An arginine on a surface loop, directly after a histidine, is the landmark of this site on a Rieske domain-containing protein from a Marinimicrobia bacterium. The binder is an antibody Fv, and numbering runs sequentially along each chain. Structures and outcomes are computed rather than measured, with every effect judged by comparing modelled interfaces.

Target: MTNWTKLTDCRNLPVQQGRVVVVNEKPIAVFNIDGEFTAMDNRCPHRGGSLGDGEIEGEIVTCPWHGWQFNCRTGRAVENSSITVPTFPVDVRPDGLFVRID

Starting design: VH: QVQLLESGGKLVKPGGSLRLSCAASGFTFRYSLMIWIRQAPGKGLEWISYISYNSINIIYADSLMGRFTISRDNAKNSLYLQMNSLRTEDTAVYYCARINSGGGYGSEDDNYLVHWGQGTLVTVSS VL: DIVMTQSPLSLPVTPGEPASISCRSSQSLLRARGNNVLEWYLQKPGQSPQLLIYLASNRYSGVPDRFSGSGSGTDFTLKISRVEAEDAGVYYCMQVAEFPETFGGGTKVEIK

Folding the sequences together gives this model.
Amino acid sequence: MTNWTKLTDCRNLPVQQGRVVVVNEKPIAVFNIDGEFTAMDNRCPHRGGSLGDGEIEGEIVTCPWHGWQFNCRTGRAVENSSITVPTFPVDVRPDGLFVRID
Amino acid sequence: QVQLLESGGKLVKPGGSLRLSCAASGFTFRYSLMIWIRQAPGKGLEWISYISYNSINIIYADSLMGRFTISRDNAKNSLYLQMNSLRTEDTAVYYCARINSGGGYGSEDDNYLVHWGQGTLVTVSS
Amino acid sequence: DIVMTQSPLSLPVTPGEPASISCRSSQSLLRARGNNVLEWYLQKPGQSPQLLIYLASNRYSGVPDRFSGSGSGTDFTLKISRVEAEDAGVYYCMQVAEFPETFGGGTKVEIK
């Protein structure tokens, strides 16, 4: 509710691309999915790959290390529906993107 | 230097309970994914359980049949395995192993099972 | 679960000669980026396992270049070009495509 953090490095993130940003020592993957910005923990729960560096097709990001796939909006693993990545709210403001961390 | 030290292995009768601990040092434990792997005497390696750094994702091998519980305490740099309803086939050396998630920055070479403890022996016998 | 099958179960090798260990998976380990998600481990007597090869063919840091991994899909091979006494132990392949991550049954390499 109260702890929104500005993502100054992300305001020009192109459609269908992701980027890694650090918020309070926590790497966050930020994605632009058809103009909608989503955010989740950058750490692939399988083996710690960087999800923000993954390739995106539709709303699915593929981890660059072992190829696990996650929905960028929900954080759910495609092939292991019980496995999830924490997601965070994104607020689009006139001066940039903001994320709320827990 | 990275250290993982398992403890708590001992002789237990069938039907008993036992809690294993894995003490971690020399790295940032709260960034690591943790796995228990066991090896019965004269047998191969068996992956048995996994826990994510924040405990949101927990997976067990079906062979455990719901009898074991993995947990972690990031403030104490410790991983645990609670074993209940022990059977003779649970007799094994139990290893904890670490996967460094690299703080999430995408470290290329440290995300494999490079760091294993020395193991602790659990014997389940009448 | 993905079943991993190793052969042979036991492999006596004369020092200085090559060794070859086979690993077959019940499902393809090839993933979208062309990576085969298979690892090889060595467990020396009385020790915990140590990583040799990741992504089917990449040597982990410090592993001698006499070790090489190859294969794709469901069939994988670990080769030791010139076996040394310190290479004795049990070799395991491991799939890391899905949970539970599973090991092969092991191949015991003996130096004779």

At the start, target R47 forms salt bridges with light E39 and E101 and lies against heavy L33, I99 and N111. The light chain also meets target H46, H66 and W68, while heavy CDR-H2 reaches target D41, I83 and T84. Each round makes replacements in the best design so far, called the reference, and is compared with it.

Round 1. What does heavy N57Y, in CDR-H2, do to predicted affinity?

Result: It decreases sharply. Heavy N57 rests against target I83 and hydrogen bonds to the backbone of T84. With tyrosine the complex cannot be modelled reliably, possibly because the ring is too large to take the amide's place.

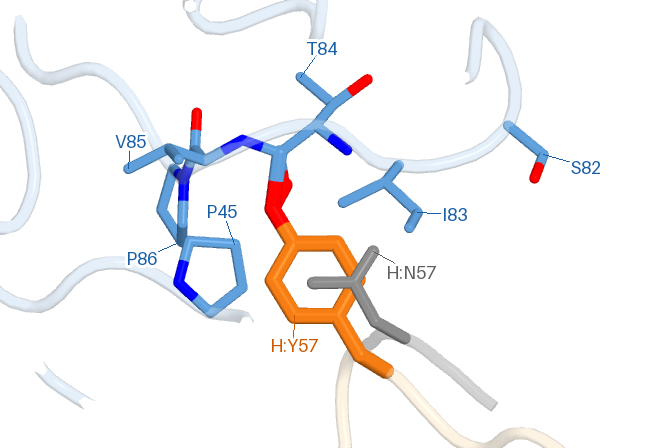
Heavy N57Y near target I83 and T84, with the old side chain gray, the new one orange and target residues blue. The close-ups each come from a single predicted structure, whose polar contacts are dashed; the discussion ignores those that don't recur across predictions.

Round 2. How does heavy N57D fare together with heavy S101Q and G104D in CDR-H3?

Result: The variant ranks far lower, and its placement is uncertain. In the reference, heavy S101 touches target R43, and the backbone of heavy G104 bonds to target N42. Aspartate at 57 keeps asparagine's shape but lacks its hydrogen bond donor, though any of the replacements could be responsible.

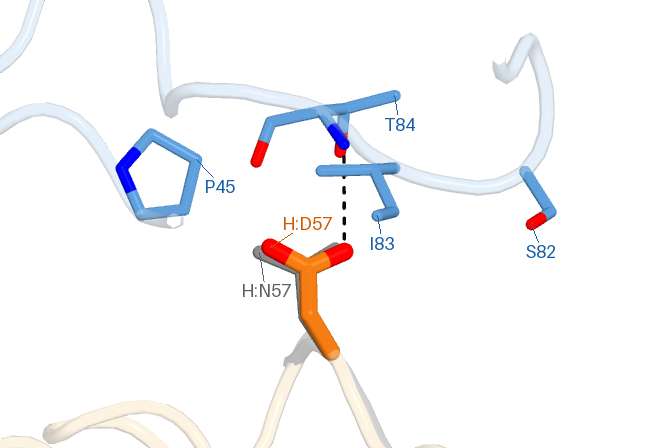
Heavy N57D beside target P45, I83 and T84.

Round 3. What follows from heavy Y50H, heavy L113F and light V96P?

Result: Predicted affinity is lower. Heavy H50 keeps the bond to the target P45 backbone, and light P96 keeps valine's contacts with target H46 and R47. Heavy F113 loses a marginal contact with R47. Elsewhere, heavy N111 lets go of R47 and light E101 loses its bond to H46, which may outweigh new contacts at target P64 and W65.

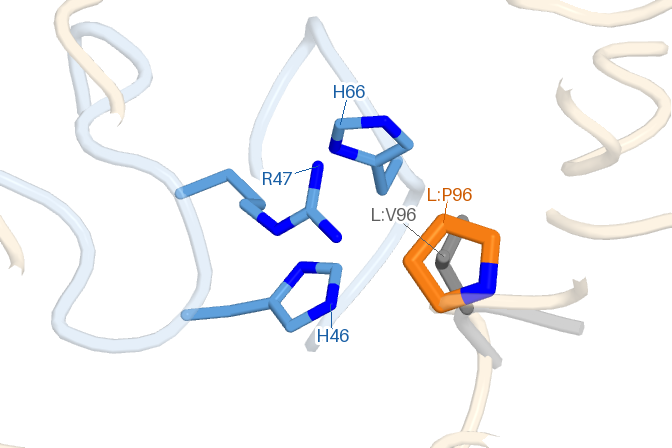
Light V96P with target H46, R47 and H66.

Round 4. How does heavy N57L compare with the reference?

Result: It is a much poorer predicted binder, with no dependable bound arrangement. Leucine is close to asparagine in size and could suit target I83, but its side chain cannot hydrogen bond to T84. Bulk alone therefore seems insufficient to explain this position's sensitivity.

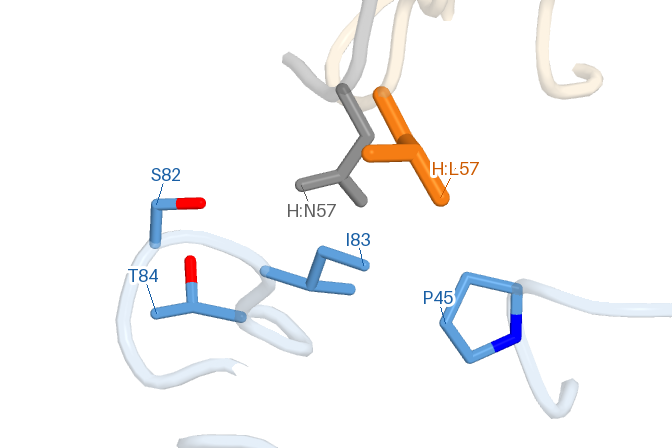
Heavy N57L next to target I83 and T84.

Round 5. What is the effect of heavy L33W, N57Q and G104W?

Result: The set is predicted to be strongly deleterious. No trustworthy complex emerges to show what becomes of the contacts with target R47, T84 and N42. Glutamine retains the amide at heavy 57 but holds it farther out, and the tryptophans add considerable bulk, so the cause cannot be isolated.

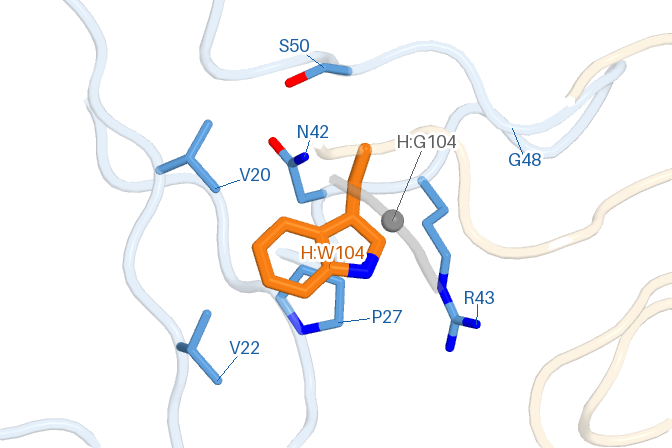
Heavy G104W among target V22, P27, N42 and R43.

Round 6. Where do heavy L33Y, N100D and N111G leave the design?

Result: It ranks higher and becomes the reference. In CDR-H1, leucine 33 meets only target R47, whereas tyrosine lies against P45, R47 and G48 and hydrogen bonds to the C44 backbone. Heavy G111 gives up side chain contacts with target R47 and W65 but keeps its backbone bond to R47. Heavy 100 remains peripheral. The tyrosine's wider reach is a plausible explanation, although it is not tested alone.

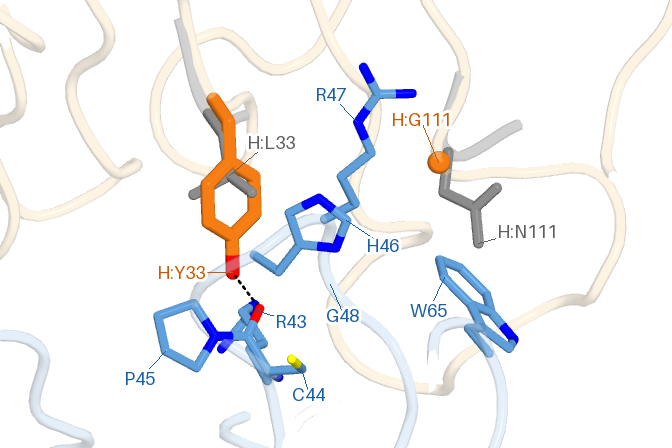
Heavy L33Y and N111G around target C44, P45, R47, G48 and W65.

Round 7. How does the design respond to heavy G104W, heavy Y105M and light F99N?

Result: Predicted affinity decreases. Heavy W104 trades the backbone bond to target N42 for contact with V22, and heavy 105 shifts from target P27 to V20. Light F99 covers target H46, W68 and I83, but asparagine retains only W68. Removing an aromatic ring from that patch may contribute to the decline.

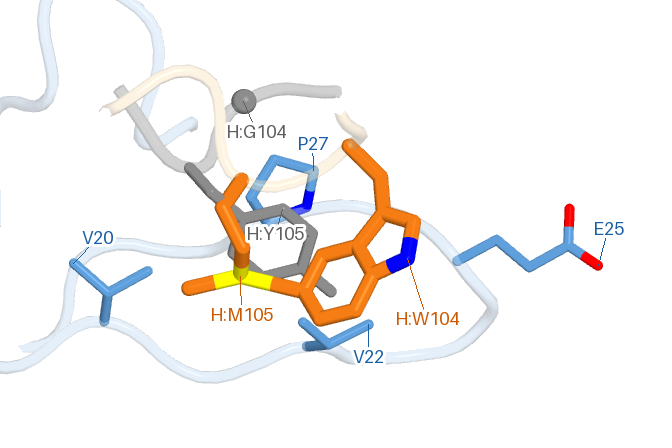
Heavy G104W and Y105M near target V20, V22 and P27, with the old binder laid onto the new pose.

Round 8. What happens with heavy I56L, N57D and Y105W?

Result: Predicted affinity is far lower, and the binding geometry is unresolved. In the reference, heavy I56 only grazes target T84 and P86, while heavy Y105 leans on target P27. Suspicion falls on N57D, since every variant that replaces heavy N57 loses a reliable placement.

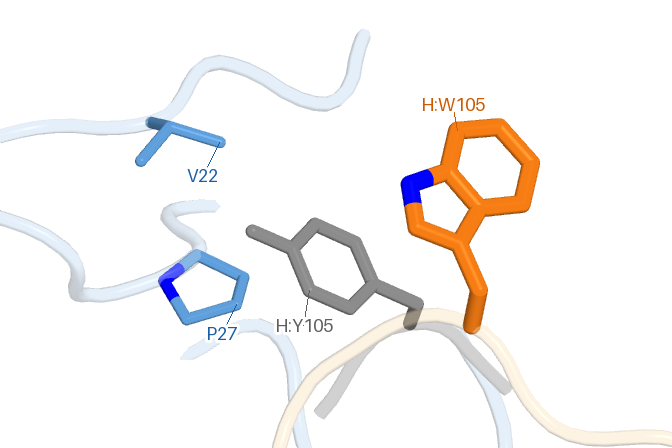
Heavy Y105W near target V22 and P27, with the variant laid onto the earlier design's pose.

Round 9. What does heavy G104N do by itself?

Result: This replacement is predicted to be deleterious. Glycine's backbone bond to target N42 disappears, and asparagine finds no lasting partner. The cost probably comes from surrendering a contact with nothing in exchange.

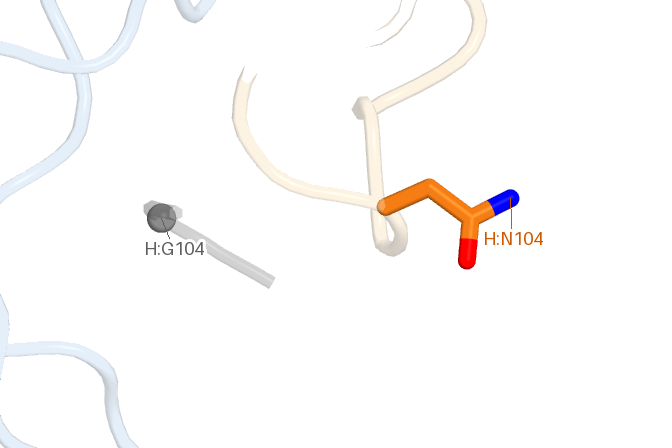
Heavy G104N, with the old binder laid onto the new pose and no target residue close enough to draw.

Round 10. How do heavy Y53H, heavy G104Q and light E39A rank?

Result: Far lower, with no credible model of the complex. Heavy Y53 normally bonds to target D41 and lies against R43, and the shorter histidine may not reach. Alanine at light 39 removes a charge partner of target R47, while heavy G104Q alters the residue bonded to target N42. Their separate costs are unknown.

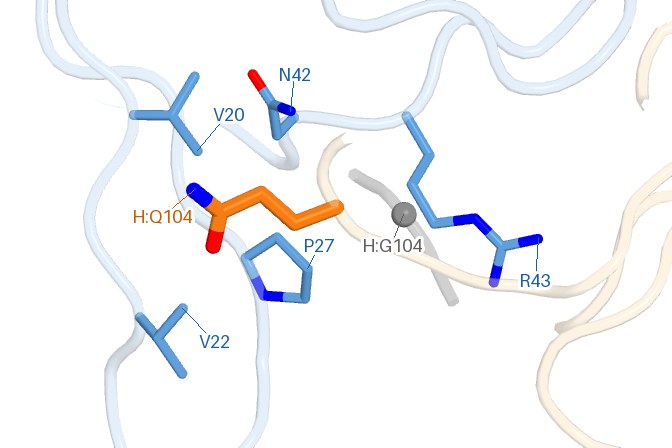
Heavy G104Q near target P27, N42 and R43.

Round 11. What comes of heavy Y31D, G104Y and L113I?

Result: The combination is predicted to be neutral, so the reference stays. Heavy 31 goes from brushing target E25 and R43 to forming a salt bridge and a backbone bond with R43. Heavy Y104 exchanges the bond to target N42 for nonpolar contact with V20, V22 and P27, and heavy I113 sits more firmly against target R47. Added contacts need not improve a prediction.

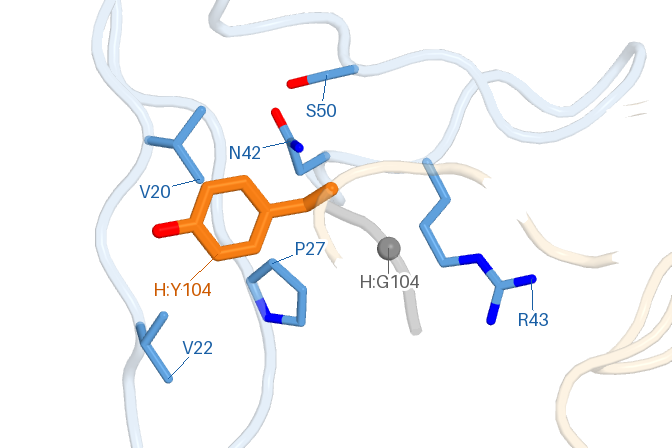
Heavy G104Y with target V20, V22, P27 and N42.

Round 12. What do heavy S101H, G106Y and D110G, all in CDR-H3, change?

Result: They make a poorer predicted binder. Heavy H101 adds a hydrogen bond to target R43, and heavy Y106 reaches target D53 where glycine only skirts the surface. However, heavy 110 loses its close contact with target W65, and light F99 leaves target I83. These losses may outweigh the gains.

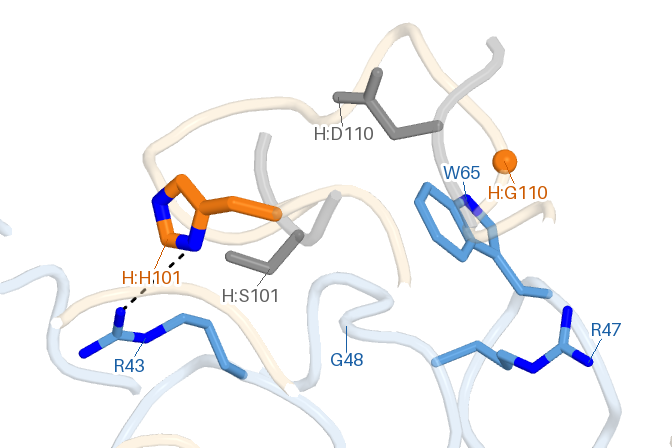
Heavy S101H and D110G beside target R43, R47 and W65.

Round 13. How does light V96Y, in CDR-L3, affect the prediction?

Result: Predicted affinity increases, and the variant is carried forward. Tyrosine keeps the backbone bond to target H46 and the contact with R47, while its packing shifts from H46 to H66. Heavy D110 gains a bond to target H66 and heavy S101 meets W65, although light E101 loses its bond to H46. Fuller engagement of target W65 and H66 may explain the benefit.

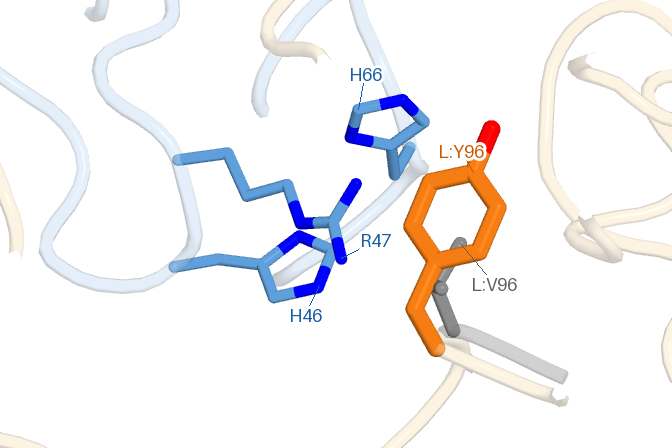
Light V96Y alongside target H46, R47 and H66.

Round 14. What is the outcome of heavy G104R, heavy L113I and light Y96H?

Result: Predicted affinity decreases steeply. Heavy R104 settles against target P27, which glycine now only skims, and heavy 113 stays at the fringe of target R47. Light H96 keeps tyrosine's contacts and adds a bond to target H46. Heavy D110 loses target H66 and light F99 loses H46, but the contacts do not readily explain so large a drop.

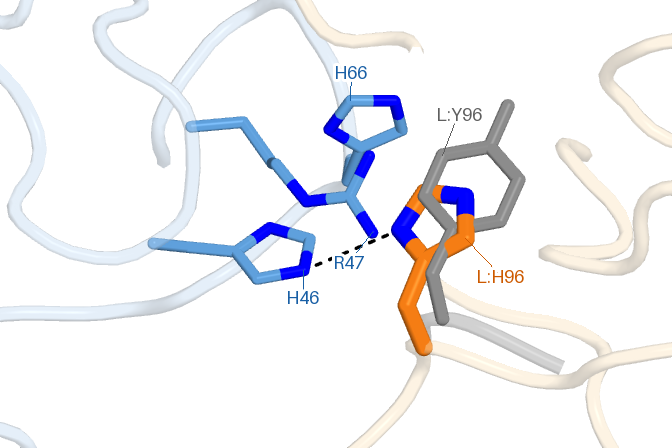
Light Y96H with target H46, R47 and H66.

Round 15. How does heavy G104Y fare with heavy G111N and light Y96V, which restore starting residues?

Result: The design ranks much lower. Heavy Y104 reaches target V20 and P27, and heavy N111 regains contact with R47 and W65. Yet heavy Y33 loses target R47, and both light 96 and heavy D110 lose target H66. The reversions may be undoing earlier gains.

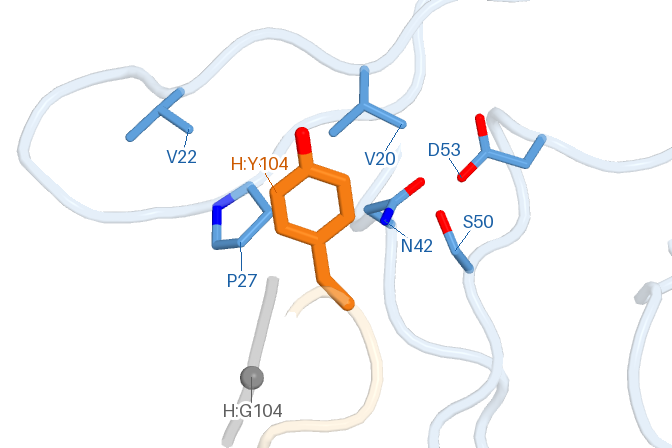
Heavy G104Y near target V20, V22 and P27, with the old binder laid onto the new pose.

Round 16. What does heavy N54S, in CDR-H2, do?

Result: Predicted affinity is lower. Asparagine lightly touches target D41 and P86, and the shorter serine makes no consistent contact. Heavy S101 gains bonds to target R43 and R47 but leaves W65, while heavy Y31 loses its packing against R43. These mixed shifts offer no clear explanation.

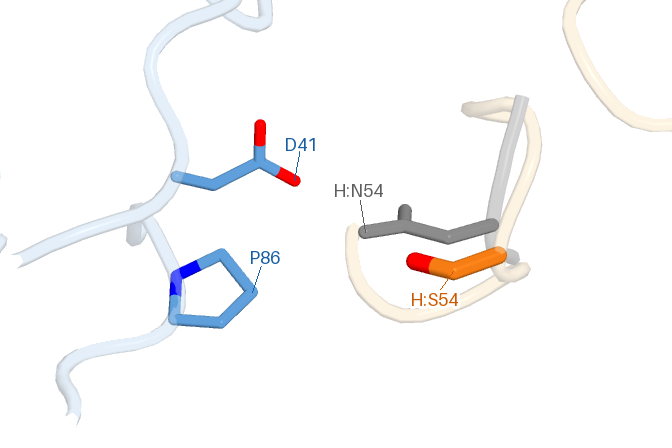
Heavy N54S near target D41 and P86.

Round 17. What results from heavy S52T, G104Y and L113I?

Result: This is a better predicted binder and the new reference. Threonine, with its extra methyl group, meets target P45 where serine has no stable contact. Heavy Y104 lies against target K26 and P27 and hydrogen bonds to K26, while heavy I113 closes on target R47. Heavy Y33 extends to target R43 and H46, and heavy Y50 gains a bond to the H46 backbone. G104Y and L113I also appear in the neutral round 11, so any benefit from them seems to depend on context.

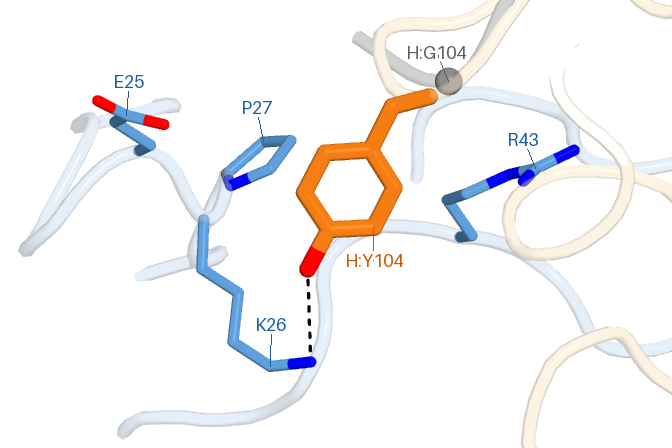
Heavy G104Y beside target K26, P27 and R43.

Round 18. How do heavy I99T, light V37A and light Y96V compare?

Result: Predicted affinity is essentially unchanged, and the reference stands. Despite smaller side chains, heavy 99 still meets target R47, light 37 meets H66, and light 96 meets both. Heavy D100 gains a salt bridge with target R43, while heavy Y33 loses H46 and G48. Tyrosine at light 96 thus appears dispensable in this setting.

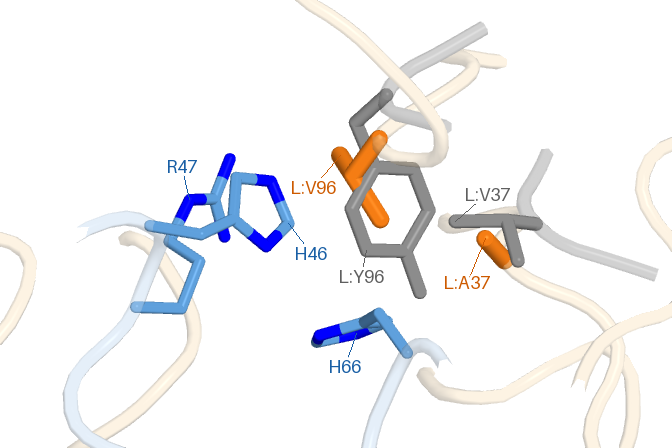
Light Y96V and V37A around target H46, R47 and H66.

The best design overall comes from round 17. It carries heavy L33Y, S52T, N100D, G104Y, N111G and L113I with light V96Y. It ranks far higher than the start, and its interface is modelled with confidence.

Final design: VH: QVQLLESGGKLVKPGGSLRLSCAASGFTFRYSYMIWIRQAPGKGLEWISYITYNSINIIYADSLMGRFTISRDNAKNSLYLQMNSLRTEDTAVYYCARIDSGGYYGSEDDGYIVHWGQGTLVTVSS VL: DIVMTQSPLSLPVTPGEPASISCRSSQSLLRARGNNVLEWYLQKPGQSPQLLIYLASNRYSGVPDRFSGSGSGTDFTLKISRVEAEDAGVYYCMQYAEFPETFGGGTKVEIK

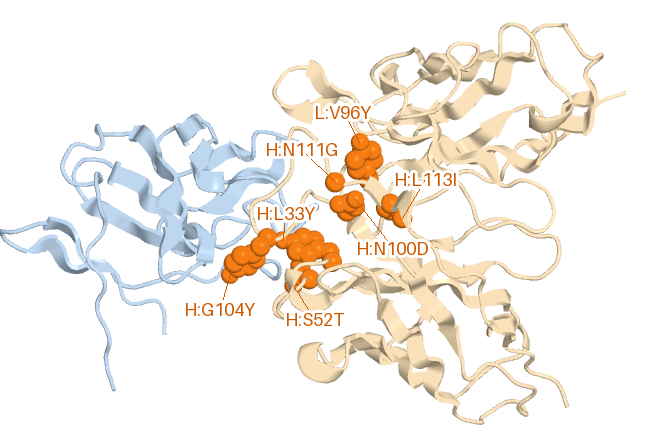
The whole final complex, with the target pale blue, the binder pale orange and side chains that differ from the start as orange spheres.

The predictions favor a binder that encloses target R47, with acidic partners at light 39 and 101 and nonpolar surfaces from heavy Y33, I99 and I113. They favor tyrosines at heavy 33 and 50 that bond to the target backbone from C44 to H46, and a small amide at heavy 57 facing target I83 and T84. Around this core, the preferred design places aromatic rings at light 96 against target H66, light 99 against H46 and W68, heavy 53 by D41, and heavy 104 and 105 over P27.

The clearest thing to avoid is replacing heavy N57. Heavy N54S and G104N are also predicted to cost affinity on their own. Removing light E39 or F99 looks risky, though each is tested only in combination, and extra bonds to target R43 do not reliably raise predicted affinity.